Nanobody mutations against a Thoeris anti-defense 2-like protein

The target was a Thoeris anti-defense 2-like domain-containing protein from Pseudomonadota, possibly a single domain of it, and the binder was a nanobody (VHH). Every structure and every verdict on binding here came from computation, and none from experiment. Residues are numbered sequentially along each chain, without an antibody numbering scheme.

Target sequence: MQTFIGTKIIKAEPRDKNYGPPEHHGEPGYTVVYPDGYTSWSPKAAFEEAYRPSDGLPFGLAVEALKKGRRVARAGWNGSGMFLFLVPGSTFKVNRAPLLGIYPEGTEINYHSHIDMKTAQDTVVPWLASQTDVLADDWQIVD

Starting design: EVQLVESGGGLVQAGGSLRLSCVASGITFFKGRQAWYRQPPGNERDWVATIGAIRTNYADSVKGRFTVSRDNAKNTLYLQMNSLEPEDTATYYCWDFRHLIWGQGTLVTVSS

The two are predicted to dock like this:
């Protein structure tokens, strides 16, 4: 057996079990809708171990959401309209300064992906994660 | 201890209004997401409305008649129910998404 960790984004709502043998009705849990529309029911303990609400995420799940093209923010940030987004990498040929002064013209550059912040002042800056951001549990999907 | 307590339920005639309250202790509603659910007699608990930091959302069956609101200073969630119909008869529950907890419920009965 090999170890796996899940990273799916799903929709769910709390709902007591209401099908199968009647002696199992009323068990607390969640109705779960997967991205392809498949619907299932999960017991409360299993669901709450596997998933976190989209407005109370740890940083690791916020990063997985970024990789899926979602926007994320801290609930604790005091500026409105602030969020992070993933900028995909690109490849381009050097044709102007400052890179031209560093590389020969036409050199193909791998520009790596990175995370930017849209600021409260409607500007875009590179984002640097603090220890406080990384250890926070108040990350939200905001798109 | 963490607790959500609903109040304001009662008997009302069709076309009437009620205002439900849910007071939180041990947690804060501020910058969180809360919802109202209802359970009609003999039926499953159904979603009614959700309030977050920016948006509110309503089930189609209550749009235009019900309004969810929050007073952060009082740590209280409200549900204003207008133009009540017999189909609105249910026990109404408060839910906090971040802490995954229910209130105990308040009964609303709408008579014809």
């Amino acid at each position: 057996m090999q170890t796996f960790i899940g990273t799916k984004i799903i929709k769910a709502e709390p709902r007591d079990k209401n099908y199968g043998p009647p002696e199992h009705h009323g068990e607390p849990g969640y109705t779960v809708v997967y991205p392809d529309g498949y619907t299932s029911w999960s017991p409360k303990a299993a669901f709450e171990e596997a998933y976190r609400p989209s407005d109370g995420l740890p940083f690791g799940l916020a990063v997985e959401a970024l990789k899926k093209g979602r926007r994320v923010a801290r609930a604790g940030w005091n500026g409105s309209g602030m969020f992070l987004f993933l900028v995909p990498g690109s490849t381009f040929k050097v044709n102007r300064a400052p890179l031209l002064g560093i590389y020969p013209e036409g050199t193909e550059i791998n520009y790596h992906s990175h995370i930017d912040m849209k600021t409260a002042q409607d500007t875009v800056v590179p984002w640097l994660a603090s220890q406080t951001d990384v250890l926070a549990d108040d990350w939200q999907i905001v798109d | 201890e963490v607790q959500l307590v609903e109040s304001g339920g009662g008997l009302v005639q069709a076309g009437g209004s009620l205002r439900l309250s849910c007071v939180a202790s041990g947690i804060t509603f501020f910058k969180g997401r809360q919802a109202w659910y209802r359970q009609p007699p003999g039926n499953e608990r159904d979603w009614v409305a959700t309030i977050g930091a920016i948006r509110t959302n309503y089930a189609d069956s209550v749009k235009g008649r019900f309004t969810v609101s929050r007073d952060n200073a009082k740590n209280t969630l409200y549900l204003q129910m207008n133009s009540l119909e017999p189909e609105d008869t249910a026990t109404y529950y408060c839910w906090d998404f971040r802490h995954l907890i229910w209130g105990q419920g308040t009964l609303v009965t709408v008579s014809s």

The starting design met the target with both its loops and its framework. In CDR1, Lys31 hydrogen-bonded to the backbone of target Ala75, and Arg33 formed a salt bridge with target Asp55. In CDR3, Arg98 reached the backbone of that same aspartate, while Leu100 lay against target Glu48. The binder's Tyr37, Trp95 and Trp102 gathered around target Pro14. Nearby, framework residues Glu44, Arg45 and Asp46 engaged target Arg15, and Glu44 also bonded to target Asn18.

Each trial mutated the working design, meaning the best one so far, and was compared with it. Mutations always refer to binder residues.

Trial 1. R98M+L100F changed the CDR3 arginine that bonded to the backbone of target Asp55 and the leucine beside target Glu48. Computed binding went down sharply, and the starting design was kept. The variant had no reliable pose. Methionine cannot donate arginine's hydrogen bond and phenylalanine needs more room than leucine, so either could have been responsible.

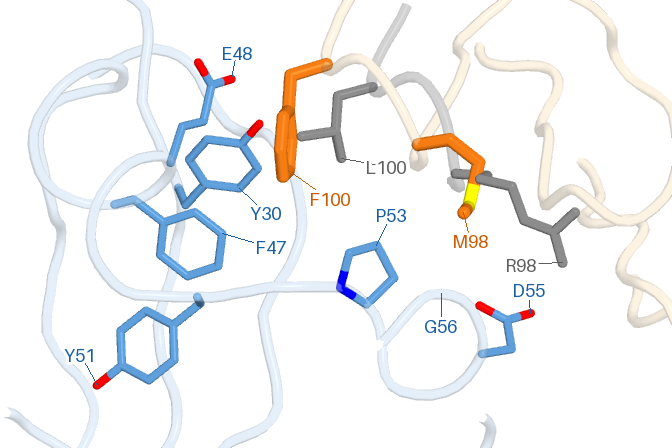
R98M+L100F near target Glu48, Pro53 and Asp55, with old side chains in gray, new ones in orange and target residues in blue, as in all the close-ups. Only one of the repeated predictions is pictured each time, with dashes for its possible hydrogen bonds; the text goes by what most predictions agree on, which may be fewer bonds.

Trial 2. G32F put an aromatic ring in CDR1, where glycine had only grazed target Asp55. The variant outperformed the starting design in silico and became the working design. Phe32 rested against target Asp55 and Ala75, probably filling space that glycine had left empty. Elsewhere, binder Tyr37 gained a hydrogen bond to target Glu13, and Arg98 traded its backbone bond for a salt bridge with target Asp137.

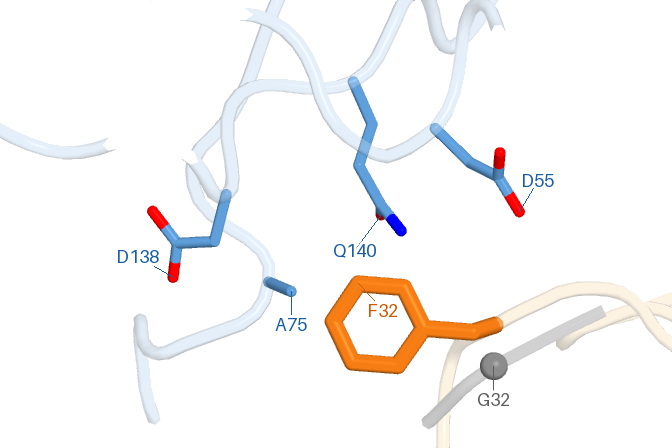
G32F with target Asp55, Ala75, Asp138 and Gln140.

Trial 3. F32D exchanged that ring, lying on target Asp55 and Ala75, for a short acidic side chain. Computed binding fell steeply, so Phe32 stayed. No dependable pose emerged, but the mutation plausibly both removed the packing surface and set a negative charge beside target Asp55 and Asp138.

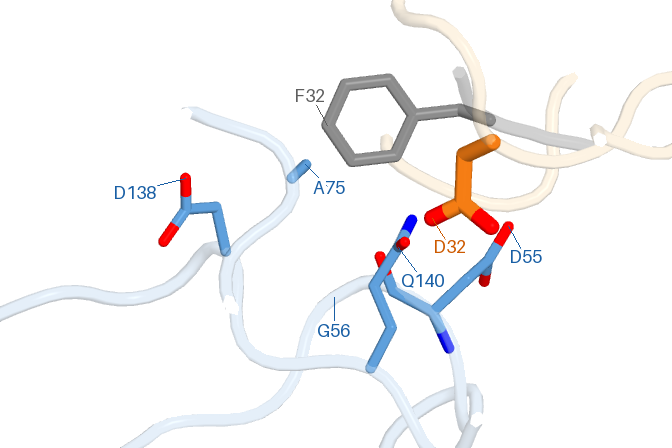
F32D laid onto the earlier design's pose, near target Asp55, Ala75 and Asp138.

Trial 4. R33Y replaced the arginine that held target Asp55 through a salt bridge, side-chain packing and a backbone hydrogen bond. This variant underperformed badly in silico and was dropped. It could not be placed with confidence. A rigid, neutral ring may be a poor substitute for a flexible, positive chain beside this aspartate.

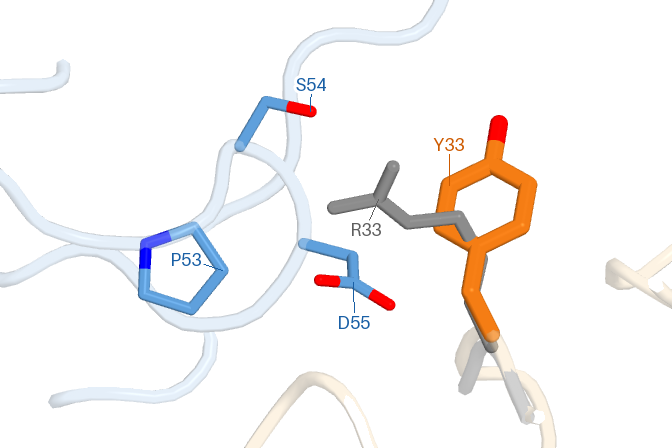
R33Y laid onto the earlier design's pose, beside target Pro53, Ser54 and Asp55.

Trial 5. K31N+R33K altered the same arginine along with Lys31, which bonded to the backbones of target Ala75 and Trp77 and, through its own backbone, to target Gln140. Computed binding went up, and both mutations were carried forward. Asn31 kept the Ala75 and Gln140 contacts but let go of Trp77. Lys33 kept only the backbone bond to Asp55, so the salt bridge was evidently dispensable. In CDR3, Phe97 now met target Pro53 and Asp55, and Arg98 met target Gly56 while leaving Asp137. The smaller side chains may have let the loops settle closer, though neither can be credited separately.

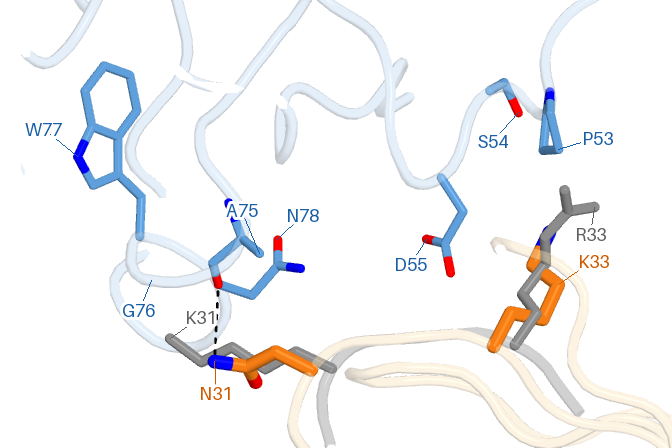
K31N+R33K with target Asp55, Ala75 and Trp77.

Trial 6. F30G+F97L removed two binder rings: Phe30 had no lasting target contact, whereas Phe97 covered target Pro53, Ser54 and Asp55. The pair underperformed in silico and was not adopted. Gly30 made no steady contact either, and Leu97 reached only Pro53. The smaller footprint is a possible cause, as is a CDR1 loosened by glycine.

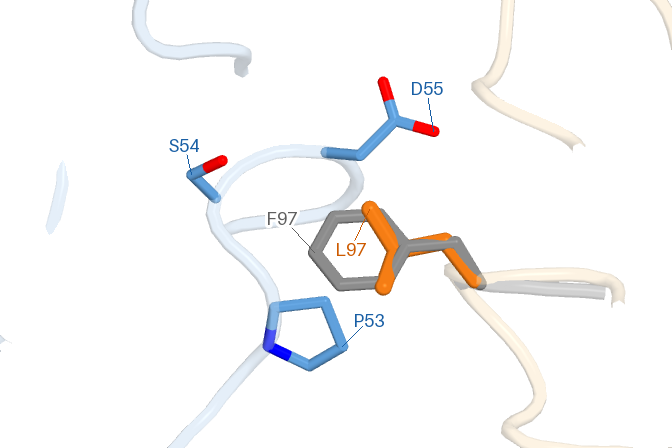
F97L beside target Pro53, Ser54 and Asp55.

Trial 7. F30G+Q34H+G52N+F97L repeated those two mutations and added changes at Gln34 in CDR1 and Gly52 in CDR2, neither of which touched the target steadily. Computed binding rose, and all four entered the working design. Asn52 lay against target Val142, while His34 stayed out of contact and Leu97 again reached only Pro53. Binder Lys33 gained hydrogen bonds to target Ser54 and the backbone of Ile141, and also leaned on Gln140. Comparison with trial 6 points to Q34H and G52N, singly or together, perhaps because they seated the binder better along the target's C-terminal stretch.

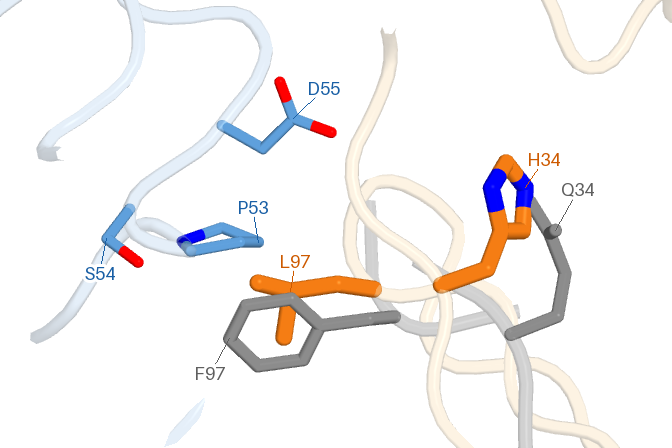
Q34H and F97L, with target Pro53, Ser54 and Asp55.

Trial 8. R55H+R98Y replaced two binder arginines. Arg55 in CDR2 touched target Asp143 but sat near the like charge of target Arg71, and Arg98 rested on target Asp55 and Gly56. A large drop in computed binding left the working design unchanged. With no trustworthy pose, the cause was uncertain, although losing Arg98 beside an acidic residue was a feature shared with trial 1.

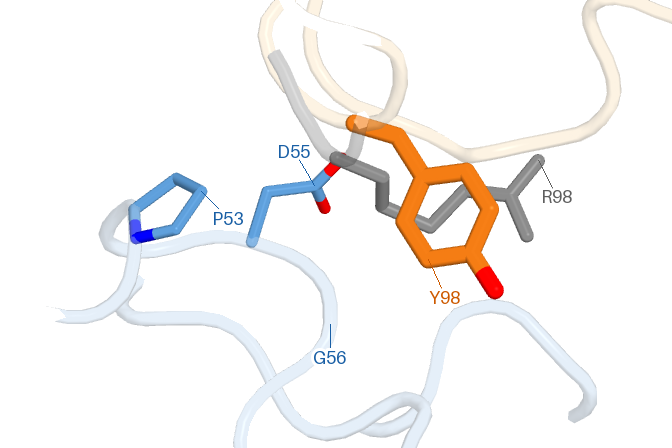
R98Y near target Pro53, Asp55 and Gly56.

Trial 9. F32L+N57H changed Phe32, by now touching target Asp55, Ala75 and Asp138, and Asn57, which only brushed target Asp143. In silico, the variant underperformed by a wide margin and was discarded. Leu32 merely skimmed Asp55, Ala75 and Gln140, and His57 remained as peripheral as the asparagine. A new salt bridge from binder Arg98 to target Asp55 did not compensate. The lost packing suggests that a branched chain fills position 32 less well than a flat ring, though N57H may have contributed.

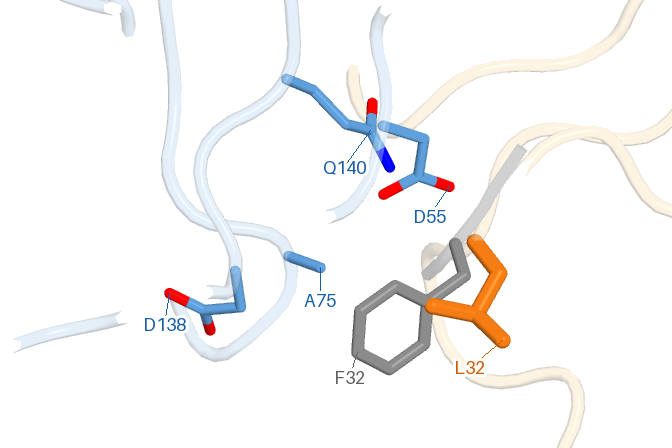
F32L with target Asp55, Ala75, Asp138 and Gln140.

Trial 10. I54N made a polar residue of the CDR2 isoleucine that nestled against target Gly81, Phe83 and Val142. Computed binding went down heavily, and Ile54 was retained. The binder adopted a different pose, in which Asn54 had no steady target contact. This lone mutation suggests that the isoleucine was a hydrophobic anchor, on a patch offering little to an amide.

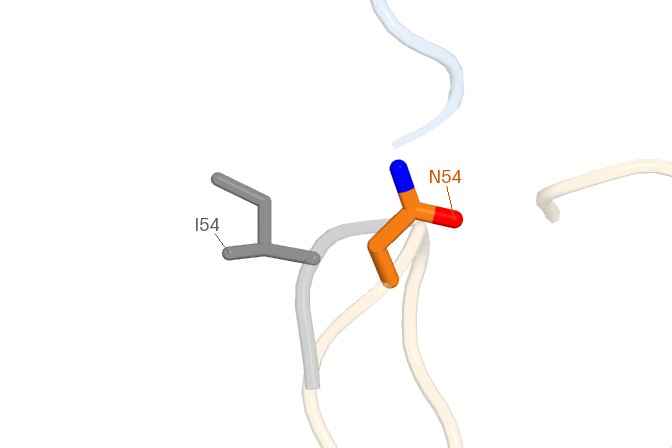
I54N with the old binder laid onto the new pose, where no target residue is close enough to be drawn.

Trial 11. F32W+N52I+A53P+R55K enlarged the ring at position 32 and rewrote much of CDR2, where Asn52 touched target Val142, the backbone of Ala53 bonded to target Gln140, and Arg55 touched target Asp143. The combination severely underperformed in silico and was set aside. No credible pose was found. Tryptophan may have been too large, and proline lacks a backbone NH and restricts loop shape, but the four effects could not be separated.

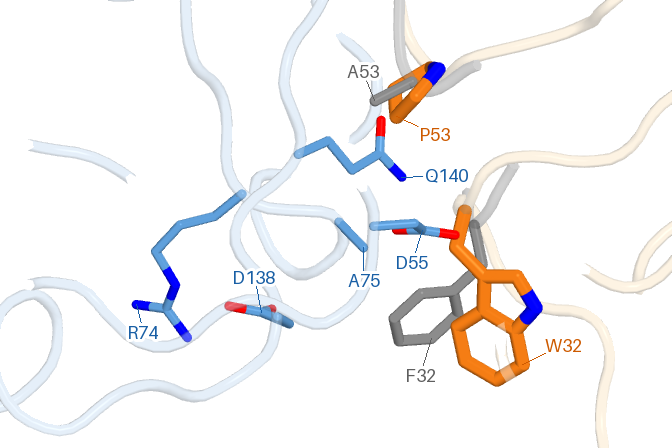
F32W and A53P laid onto the earlier design's pose, near target Asp55, Ala75 and Gln140.

Trial 12. I54A+L97Q shortened the isoleucine on the target's Phe83 patch and put a polar side chain in place of the leucine on target Pro53. Computed binding dropped a long way, and neither mutation was kept. The pose was too uncertain to interpret. Both changes took away nonpolar surface, and trimming Ile54 would be expected to hurt given trial 10.

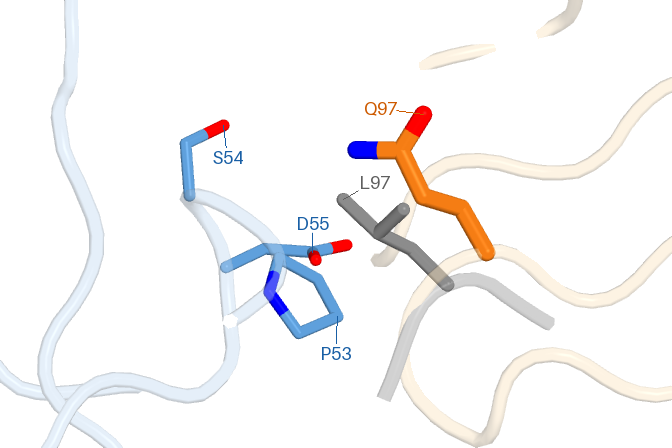
L97Q beside target Pro53, Ser54 and Asp55.

Trial 13. F29L+N31R+K33R+N52G changed Phe29, which had no steady target contact, and three interface residues. Asn31 held target Ala75 and Gln140, Lys33 linked target Ser54 and Asp55 with Gln140 and Ile141, and Asn52 touched target Val142. The variant greatly underperformed the working design in silico and was rejected. Arg31 kept only the bond to Ala75. Arg33 regained the Asp55 salt bridge but lost Gln140 and Ile141, and Gly52 left Val142. Binder Ala53 and Ile54 also lost their contacts with target Gln140 and Gly81, respectively, suggesting that CDR2 had loosened.

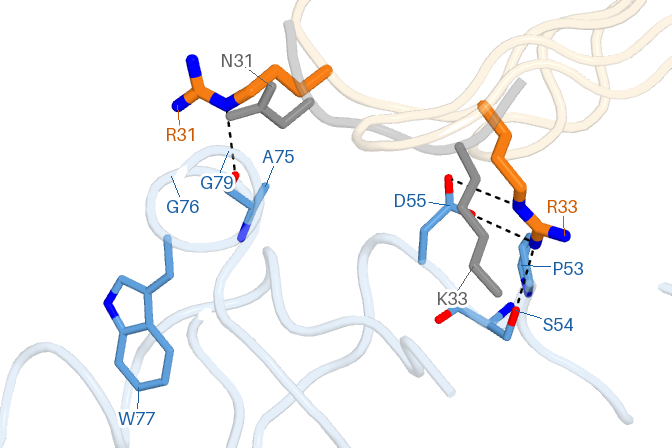
N31R and K33R with target Ser54, Asp55 and Ala75.

Trial 14. K33R+N52G applied just two of those mutations, at the lysine spanning target Ser54 to Ile141 and the asparagine on target Val142. Computed binding again went down sharply, so Lys33 and Asn52 remained. The salt bridge returned, but the same contacts at positions 33, 52, 53 and 54 vanished, as did the backbone bond from Asn31 to target Gln140. This pair was therefore enough for a large loss, probably because the hold on target residues 140 to 142 mattered more than the ion pair.

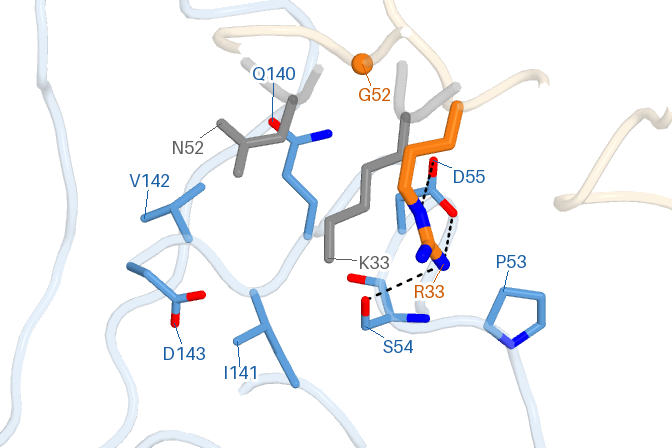
K33R+N52G with target Asp55, Gln140, Ile141 and Val142.

Trial 15. F32N+K33H+I54L+R98F touched all three loops, replacing Phe32, Lys33 and Arg98 around target Asp55 as well as Ile54 on the Phe83 patch. The result was a steep fall in computed binding, and the working design stood. No pose was reliable. The loss of a ring and of two positive side chains near the aspartate could explain it, so little could be concluded about leucine at position 54.

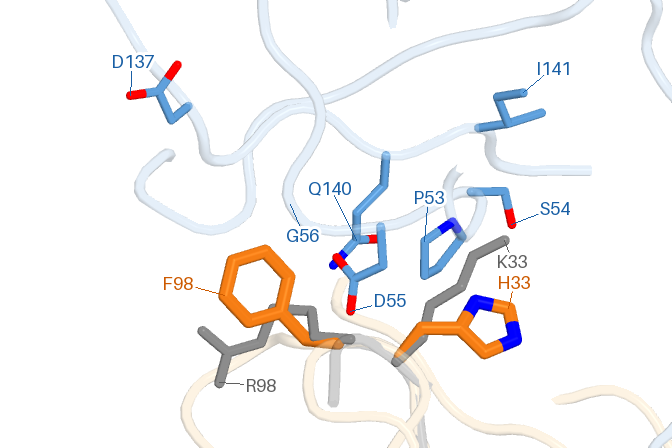
K33H and R98F laid onto the earlier design's pose, near target Ser54, Asp55 and Gly56.

Trial 16. W95V+L100I altered CDR3, where Trp95 lay on target Pro14 and Leu100 touched target Glu48 and Pro53. This variant underperformed in silico and was not carried forward. Val95 had no steady contact, and Ile100 kept only Pro53. Binder Arg45 also lost its backbone bond to target Arg15, and Leu97 left Pro53. Both replacements branch close to the backbone and probably lacked the reach of the originals.

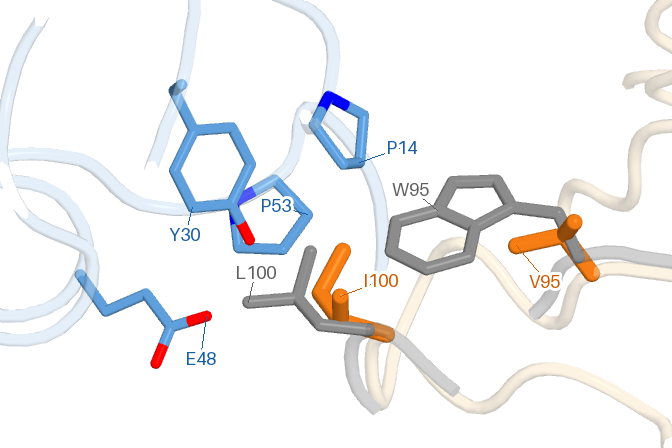
W95V+L100I with target Pro14, Tyr30, Glu48 and Pro53.

Trial 17. N31Q added one methylene to the asparagine that touched target Ala75, hydrogen-bonded to its backbone and made a backbone bond to target Gln140. Computed binding went down, and Asn31 stayed. Gln31 still touched Ala75 and kept the Gln140 bond, but its amide bonded to the backbone of Trp77 instead. The shorter, less flexible asparagine seems better matched to the distance to Ala75.

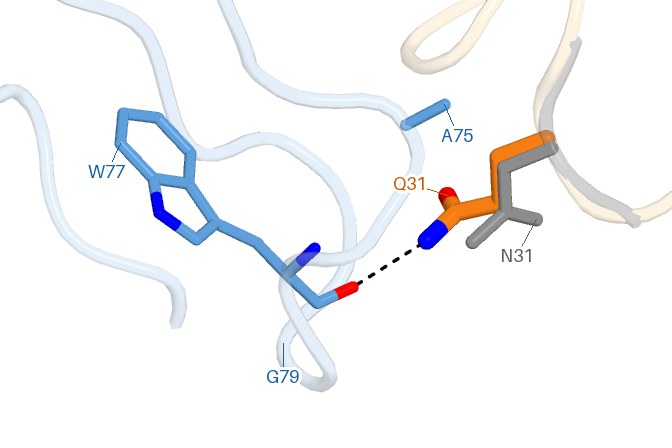
N31Q with target Ala75, Trp77 and Gly79.

Trial 18. F32H+R55I changed the ring lying on target Asp55, Ala75 and Asp138, and the arginine that touched target Asp143 close to target Arg71. The pair outperformed the working design in silico and replaced it. His32 lost Asp138 but kept the other packing and added a hydrogen bond to Asp55. Ile55 only grazed target Val142 and Asp143, while binder Asn52 and Asn57 gained hydrogen bonds to the backbones of those two residues, respectively. A polar ring beside the aspartate and relief of charge repulsion are both plausible reasons, and neither was tested alone.

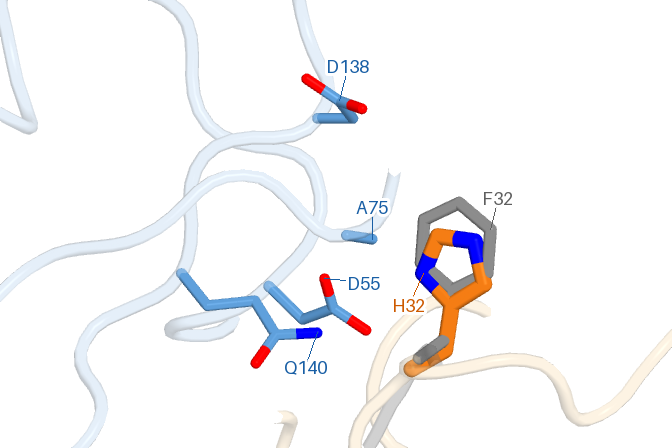
F32H with target Asp55, Ala75, Asp138 and Gln140.

The design from trial 18 was the best overall, with a confidently modelled interface and computed binding far above that of the starting design. Relative to the start, it carried F30G+K31N+G32H+R33K+Q34H+G52N+R55I+F97L.

Final design: EVQLVESGGGLVQAGGSLRLSCVASGITFGNHKHAWYRQPPGNERDWVATINAIITNYADSVKGRFTVSRDNAKNTLYLQMNSLEPEDTATYYCWDLRHLIWGQGTLVTVSS

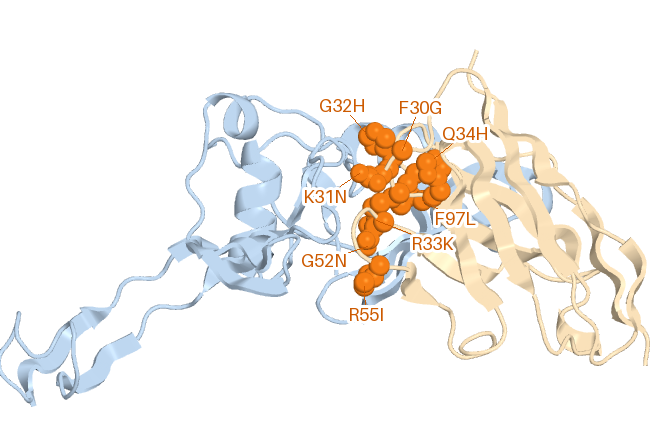
The whole final complex, with the target in pale blue, the binder in pale orange and the side chains that differ from the start as orange spheres.

For this target, the predictions favor a CDR1 that ties the Asp55 loop to Ala75 and the C-terminal strand. That means a short amide at binder position 31, a moderately sized ring such as histidine or phenylalanine at 32, and lysine at 33 to reach target Ser54, Gln140 and Ile141. In CDR2 they favor Asn52, Ala53 and Asn57 hydrogen-bonding along target residues 140 to 143, with hydrophobic Ile54 on the Phe83 patch and possibly an uncharged residue at 55. They also favor keeping binder Arg98 by target Asp55 and Gly56, Leu100 by target Glu48 and Pro53, Trp95 and Trp102 on target Pro14, and the framework contacts with target Arg15.

The clearest things to avoid, by the same predictions, are an acid at binder position 32, tyrosine at 33, a longer amide at 31 and a polar residue at 54. Every variant that replaced Arg98 also lost computed binding, though always alongside other mutations. Finally, a salt bridge to target Asp55 was not predicted to be worth the loss of close packing or of hydrogen bonds along the C-terminal strand.